Reading an antibody interface with ribonuclease P protein component 1

The target is ribonuclease P protein component 1: MTDTINMPWISRILHITNSSDPTLEGISGLILNETKKTILIESEGKDLLLAKNIIQFTLDDDDDDEIDGKLVSQRPEDRINKKYRRN

The starting binder is an antibody Fv: VH: QVQLVQSGAEVKKPGASVKVSCKAFGYTFTNYHIHWVRQAPGQGLEWVGWIYAKNGNTRYAQKFQGRVTMTRDTSISTAYMELSRLRSDDTAVYYCARNVGRSTPLGLAYWGQGTMVTVSS VL: DIQMTQSPSSVSASVGDRVTIACQASQSVIIVLNWYQQRPGKAPQLLIYKTSTLHSGVPSRFSGSGSGTDFTLTINSLQPEDFATYYCQQSFYEPQTFGGGTKLEIK

This is the structural model for those sequences.
């Protein structure tokens, strides 16, 4: 099974598990786009531009693969090919 | 195995309140949302809202806003839904349910057995 | 609120038949559409989520397709245990909303 951190993220549903902005915790949305430092999601009919470095999140039903946004601040093509340390 | 066990049936008069419990087993309760969905006799399904067990944040369908309160007690892995100022058209089976994953847009994979709430004068 | 319209409201079919149930949303839900089976006196059971992803343990004769506003559930080779009511649900917008249901009756 491919690690979620190395998969494409567009069209996956993002769930914010932790954030330095507490109003973001528990928000879910459909990933529309990703940049080096951001993830754009659609949530409740509105687009939210999320800074990767302020969120921890899961994708779809990959509940055991929590991603720390600080560790994935790469362009999508670079992130998909990067070797990440295991916790 | 994930399991949701609800409190027993309730009979109430109009104007009263009801509080239904939903005890969760087999998973880390604080990682997931609990949804409440009701079904009037012979009718379809109606979403009431959800609570996020980690922090207690809630979302309610607008028609229930002001009458519903969802809470949880993380020490016993239990969610609650309280509906006040009951009317006869609140008569329904009330289900709690958990998503297949952590995200609320994913499908509701695990359901409680349902709690019948009957409101009659 | 997004209205979900299911058709047909009921269908009679024989074991072995292919049955298709349609679900239409009043506005696009992209692909965030789920299907449930409910037997009399029981809680709903998830069949499919995100349009086409089969939930664990659901037989492969069930499939889902569609996008935007138009979605279908297909049961290939109907079995006696498939007698139930089927609901679609959009879960992208709040309030999350269900279709009116389709009752599948075995001839």
């Amino acid at each position: 099974m491919t690690d979620t951190i190395n998969m494409p993220w567009i069209s996956r549903i993002l769930h914010i598990t932790n954030s330095s902005d507490p109003t973001l915790e528990g928000i879910s949305g459909l990933i529309l786009n990703e940049t080096k430092k951001t993830i754009l999601i659609e949530s409740e009919g509105k687009d939210l531009l999320l800074a990767k470095n302020i969120i921890q999140f899961t994708l779809d039903d990959d509940d055991d693969d929590e991603i720390d946004g600080k560790l994935v601040s790469q362009r999508p093509e670079d992130r998909i090919n990067k070797k990440y340390r295991r916790n | 195995q994930v399991q949701l066990v609800q409190s027993g049936a309730e009979v109430k008069k109009p104007g009263a309140s009801v509080k239904v419990s939903c005890k969760a087993f087999g998973y880390t309760f604080t990682n997931y949302h609990i949804h409440w969905v009701r079904q009037a006799p012979g009718q379809g399904l109606e979403w009431v809202g959800w609570i996020y067990a980690k922090n207690g944040n809630t979302r309610y369908a607008q028609k229930f806003q002001g009458r519903v309160t969802m809470t949880r007690d993380t020490s016993i892995s239990t969610a609650y839904m309280e509906l006040s100022r009951l009317r006869s058209d609140d008569t329904a089976v009330y289900y709690c349910a958990r998503n297949v994953g952590r995200s609320t847009p994913l499908g509701l994979a695990y359901w409680g057995q349902g709690t019948m709430v009957t409101v009659s004068s | 609120d997004i209205q979900m319209t299911q058709s047909p409201s009921s269908v009679s079919a024989s074991v072995g038949d292919r049955v298709t149930i349609a679900c239409q949303a009043s506005q696009s839900v992209i692909i965030v559409l789920n299907w449930y089976q409910q037997r009399p006196g029981k809680a709903p059971q998830l069949l499919i989520y995100k349009t086409s992803t089969l939930h664990s343990g659901v037989p492969s004769r069930f499939s889902g397709s569609g996008s935007g506003t138009d979605f279908t559930l297909t049961i290939n080779s109907l079995q006696p245990e498939d007698f139930a009511t089927y609901y679609c649900q959009q879960s992208f917008y709040e309030p999350q909303t269900f279709g009116g249901g389709t009752k599948l009756e075995i001839k």

Binder residues are marked HC (heavy chain) or LC (light chain), and unmarked residues belong to the target. Numbering is sequential along each chain, not by an antibody scheme. The site is a patch of strands carrying Ile13, His15, Ser28, Leu30 and Glu42, along with acidic loop residues Glu25, Glu44, Asp60, Asp61 and Asp63. Every structure and every effect on binding here is computed, not measured. Each variant is built on and compared with the best design so far, which I call the working design.

The first variant is HC Gly101Lys/Arg102His with LC Lys50Leu. In CDR-H3, HC Gly101 grazes Asp61 and Asp63, while HC Arg102 lies against His15, Thr17, Thr58 and Asp63 and hydrogen-bonds to that aspartate. LC Lys50, in CDR-L2, touches Ile13, bonds to the Ser11 backbone and forms a salt bridge with Asp60. Computed against the start, the set is strongly negative for binding. No reliable pose emerges. Losing two well-connected basic residues is a plausible cause, but the three mutations can't be separated.

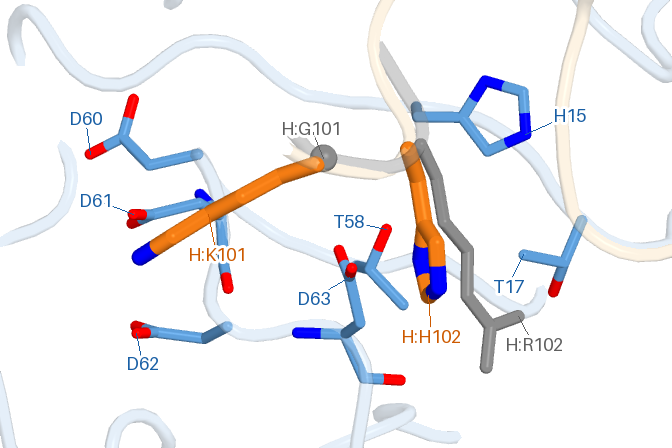
HC Arg102His/Gly101Lys laid onto the earlier pose near His15, Thr17, Thr58 and Asp60 to Asp63, with old side chains gray, new ones orange and target residues blue. Only one of the repeated predictions is pictured each time, with dashes for its possible hydrogen bonds; the description keeps to bonds found in a majority of the models.

HC Val100Tyr changes a CDR-H3 residue that only brushes Asp61 and Asp63. For this binder, the mutation is predicted to hinder binding, so valine stays. The model can't place the variant with confidence, though a bulky ring may simply not fit beside the aspartate loop.

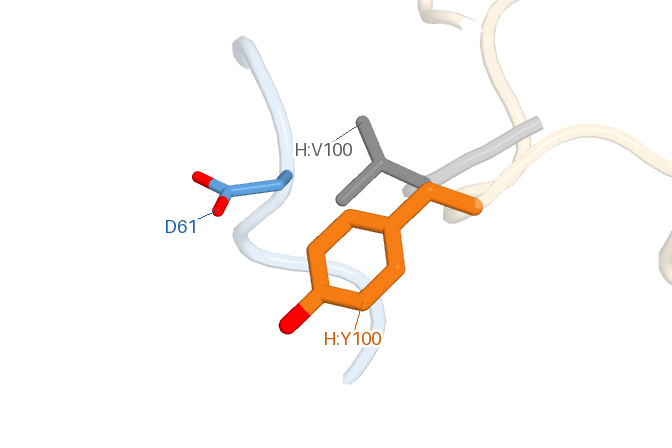
HC Val100Tyr beside Asp61.

Next is HC Lys54Ala/Ser103Lys with LC Tyr93Phe. HC Lys54, in CDR-H2, pairs with Glu25 and hydrogen-bonds to Asn18 and the Thr17 backbone. HC Ser103, in CDR-H3, lightly touches Ile13, Leu14, His15, Ser28 and Asp60, and LC Tyr93, in CDR-L3, rests on Glu44 and Gly45. The model says the combination weakens the interface, and it is dropped. There is no trustworthy pose to read. I suspect lysine is too long for the surroundings of HC 103, but nothing here isolates it.

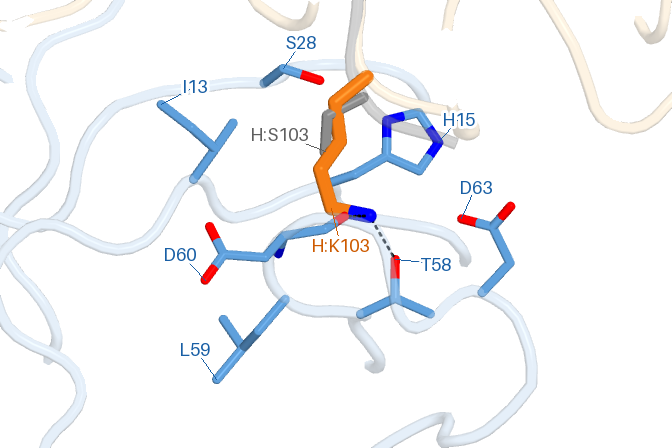
HC Ser103Lys among Ile13, His15, Ser28, Thr58, Asp60 and Asp63.

HC Ser103Ala, on its own, removes the hydroxyl from that same serine near Ile13, His15 and Asp60. My expectation from the model is that it strengthens binding, and it joins the working design. Alanine keeps the light strand contacts but no longer reaches Asp60, and HC Leu106 comes off Asp61. These losses don't explain a gain. Possibly the hydroxyl is partly buried without a good partner, a cost that alanine avoids.

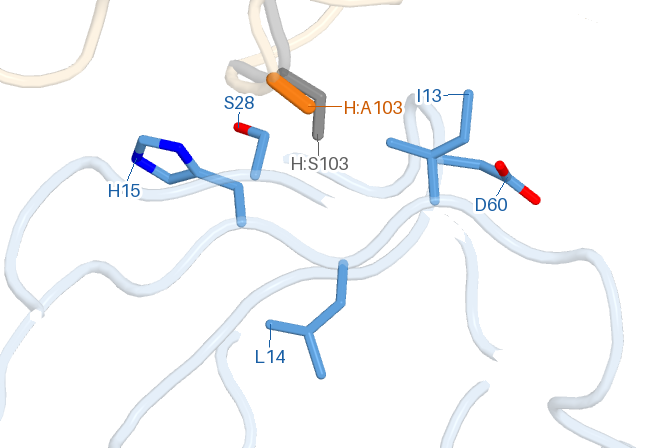
HC Ser103Ala with Ile13, Leu14, His15, Ser28 and Asp60.

HC Asn55Ser shortens a CDR-H2 residue that just reaches Glu25. Once it is made, the predicted interaction is undermined, so asparagine is retained. Serine has no stable contact with the target. So little contact is lost that the asparagine may matter more for the shape of its own loop.

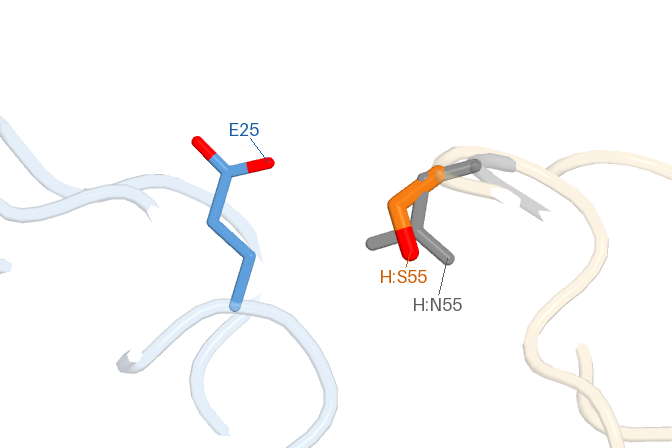
HC Asn55Ser near Glu25.

HC Asn57Met/Ala103Ser with LC Tyr93Trp touches three loops. HC Asn57, in CDR-H2, grazes Glu25, HC Ala103 sits lightly on the strands, and LC Tyr93 covers Glu44 and Gly45. Computed against the working design, this is negative for binding and is set aside. The methionine and HC His33 both engage Gly26, and HC Arg102 gains a backbone hydrogen bond to His15. However, the tryptophan keeps only Gly45, and LC Glu94 loses its backbone bond to Glu44. The serine, again brushing Asp60, probably accounts for some of the drop, given the earlier single mutation.

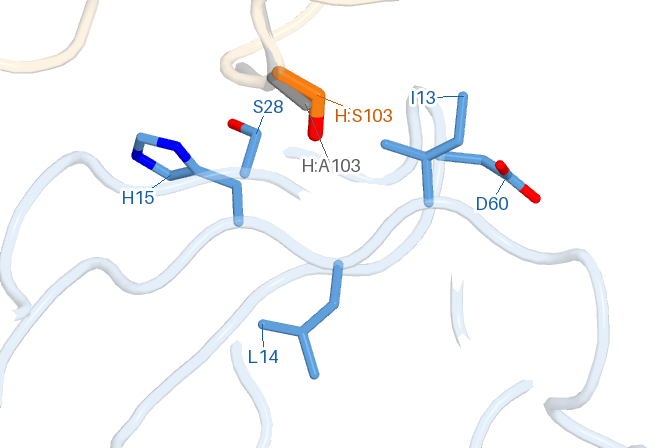
HC Ala103Ser with Ile13, Leu14, His15, Ser28 and Asp60.

HC His33Asn replaces a CDR-H1 ring in faint contact with His15 and Gly26. In this Fv, it is predicted to hinder binding and isn't kept. Asparagine hydrogen-bonds to the Gly26 backbone, HC Trp50 reaches Gly26, and HC Tyr52 picks up Thr17 and Glu25, while the LC Glu94 backbone bond to Glu44 disappears. The contacts don't account for the result, a reminder that a busier interface need not be a better one.

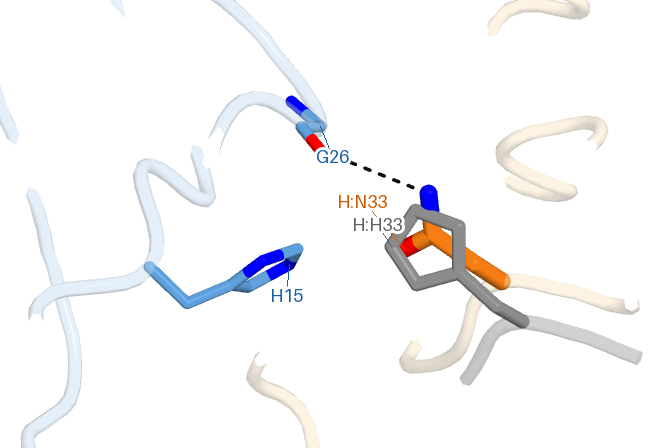
HC His33Asn next to His15 and Gly26.

LC Ile30Lys alters a CDR-L1 residue that leans on the target's Leu30. The model says it strengthens the interface, and it is carried forward. Lysine still lies against Leu30 and adds a salt bridge to Glu42. Its methylene chain probably stands in for isoleucine while its charged tip reaches the acid, a useful combination where a hydrophobic patch meets a carboxylate.

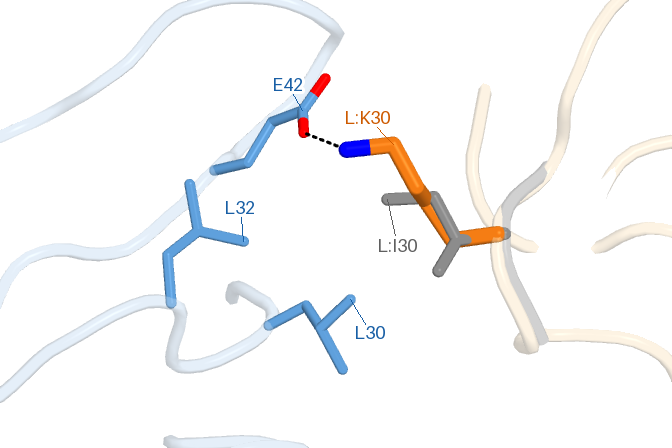
LC Ile30Lys with the target's Leu30, Leu32 and Glu42.

HC Arg102Lys swaps the arginine spanning His15, Thr17, Thr58 and Asp63 for another base. Going by the prediction, binding is about unchanged, and the working design keeps arginine. Lysine holds His15 and Asp63, including the hydrogen bond from its own backbone, but gives up both threonines and the bond to the Asp63 backbone. That suggests the charge and the shared contacts matter most.

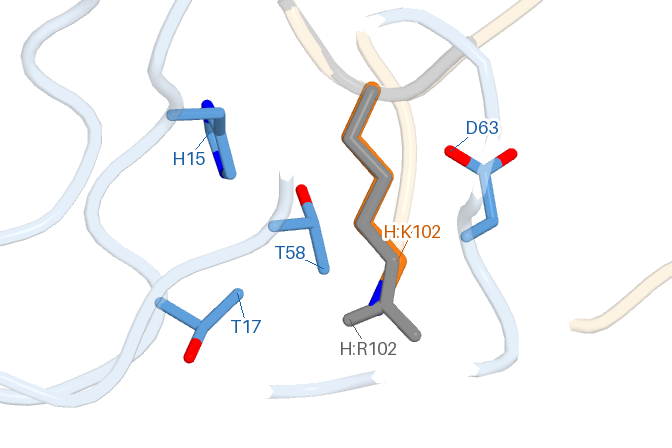
HC Arg102Lys with His15, Thr17, Thr58 and Asp63.

Now take HC Gly101Gln/Ala103Asn with LC Phe92Ile. HC Gly101 skims Asp60, Asp61 and Asp63, HC Ala103 skims the strands around His15, and LC Phe92, in CDR-L3, sits on Leu30 and Glu42. Once these mutations are made, the modelled interaction is badly undermined, and none is kept. The pose is too uncertain to give contacts. Enlarging two small CDR-H3 residues could crowd the interface or distort the loop, although the LC mutation may contribute.

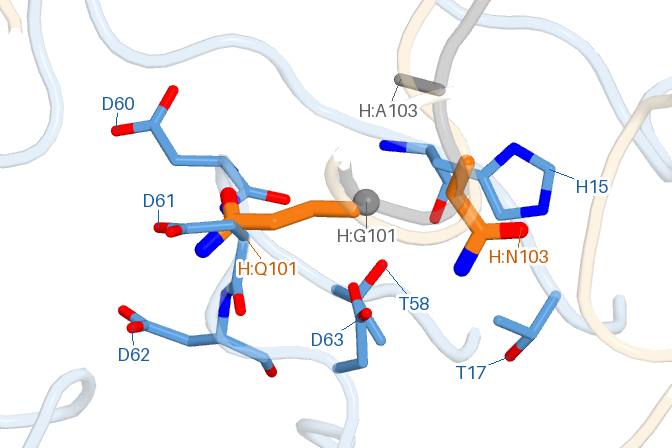
HC Ala103Asn/Gly101Gln laid onto the earlier pose near His15, Thr17, Thr58 and Asp60 to Asp63.

LC Tyr93Arg puts a positive charge where the ring meets Glu44 and Gly45. Computed against the working design, it is essentially flat for binding, so tyrosine stays. Arginine touches the same two residues without forming a salt bridge. Being near an acid is apparently not enough to earn anything from a charge.

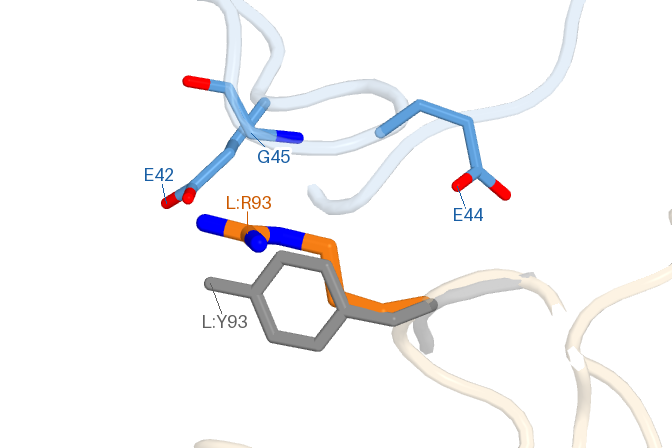
LC Tyr93Arg with Glu42, Glu44 and Gly45.

HC Pro105His changes the CDR-H3 residue lying on Ile13 and Ser28. For this binder, it is predicted to be roughly neutral, and proline remains. Histidine covers the same pair, so either ring seems able to supply the packing.

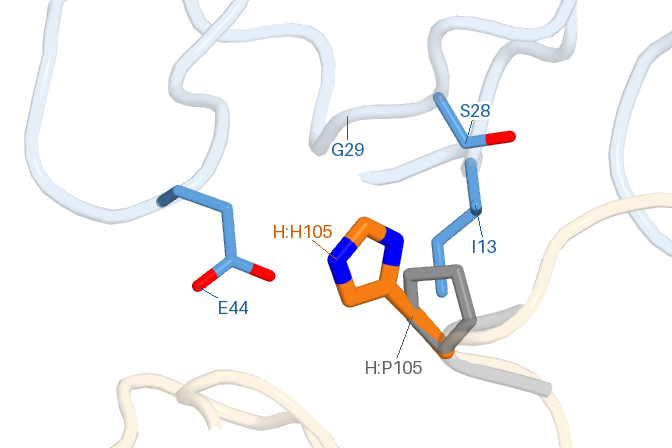
HC Pro105His with Ile13, Ser28, Gly29 and Glu44.

Another variant combines HC Lys54Ile/Thr104Ser with LC Glu94Leu. HC Lys54 holds Glu25 and the Thr17 backbone, and HC Thr104, in CDR-H3, grazes Ser28. LC Glu94, in CDR-L3, touches Glu44 and bonds to it through its backbone, placing two negative charges close together. The model says the trio strengthens the interface, and all three enter the working design. The isoleucine makes no lasting contact, the serine still grazes Ser28, and the leucine rests against Glu44. HC Arg59 regains a salt bridge to Glu44 seen in the starting design, HC Ala103 settles onto His15, and LC Tyr93 leaves Glu44. Relief of charge repulsion is my preferred reading, though the leucine isn't tested alone.

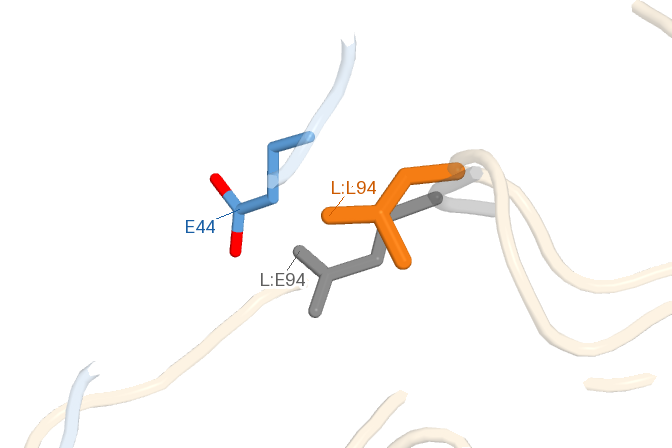
LC Glu94Leu beside Glu44.

LC Phe92Leu trims the side chain covering Leu30 and Glu42. My reading of the prediction is that binding stays about the same, so phenylalanine is kept. Leucine only brushes Leu30, Glu42 and Glu44, and LC Tyr49 loses its packing against Asp61. New contacts may compensate: LC Ile31 meets Ser11 and Leu30, and the HC Ser104 backbone bonds to Ser28.

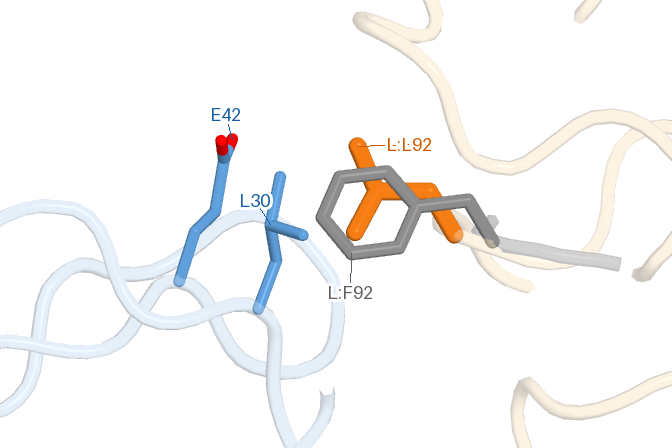
LC Phe92Leu with the target's Leu30 and Glu42.

HC Ile54Lys puts lysine back where isoleucine has no consistent partner. Once it is made, the predicted interaction is preserved at about the same level, and isoleucine stays. Lysine recovers the Glu25 salt bridge and the bonds to Thr17 and Asn18. Elsewhere, HC Ser104 bonds to Ser28 and HC Val100 comes off Asp61. The lysine's polar contacts may only repay the cost of shedding water. This also suggests that the earlier trio's gain comes from LC Glu94Leu, HC Thr104Ser or both.

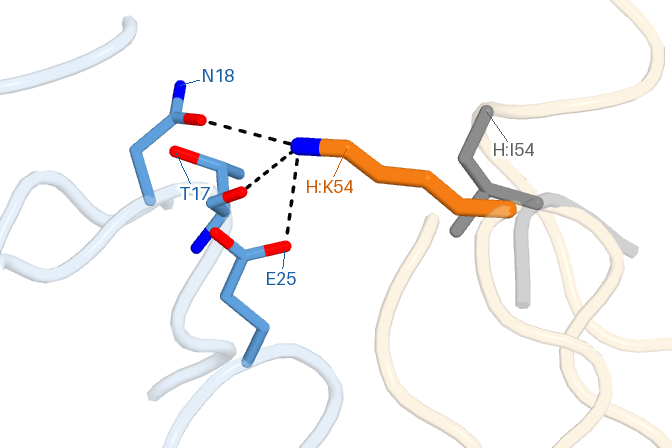
HC Ile54Lys with Thr17, Asn18 and Glu25.

The best design overall carries HC Lys54Ile/Ser103Ala/Thr104Ser and LC Ile30Lys/Glu94Leu. It has a confidently modelled interface and is predicted to bind far better than the start: VH: QVQLVQSGAEVKKPGASVKVSCKAFGYTFTNYHIHWVRQAPGQGLEWVGWIYAINGNTRYAQKFQGRVTMTRDTSISTAYMELSRLRSDDTAVYYCARNVGRASPLGLAYWGQGTMVTVSS VL: DIQMTQSPSSVSASVGDRVTIACQASQSVKIVLNWYQQRPGKAPQLLIYKTSTLHSGVPSRFSGSGSGTDFTLTINSLQPEDFATYYCQQSFYLPQTFGGGTKLEIK

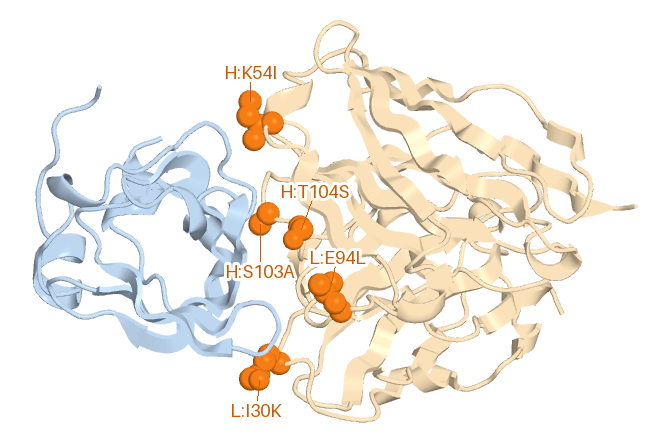
The whole final complex, with the target pale blue, the binder pale orange and side chains that differ from the start as orange spheres.

Against this target, the predictions favor nonpolar packing on the strands, with bases and hydrogen-bond donors facing the acids. HC Tyr52 and HC Ala103 cover His15, while HC Pro105, HC Leu106 and LC Val32 cover Ile13. LC Lys50 pairs with Asp60 and HC Arg59 with Glu44, and HC Tyr32 and LC Tyr49 bond to Asp63 and Asp61 respectively. Single mutations support alanine over serine at HC 103, lysine at LC 30 to span Leu30 and Glu42, and either arginine or lysine at HC 102. An uncharged residue at LC 94 also looks favored, on less direct evidence. There is some latitude at HC 54, HC 105, LC 92 and LC 93.

The predictions disfavor tyrosine at HC 100, asparagine at HC 33 and serine at HC 55, even though the original residues hardly touch the target when mutated. Larger residues at HC 101 and HC 103, histidine at HC 102 and loss of LC Lys50 also look risky, but they appear only in combinations, so their separate effects remain uncertain.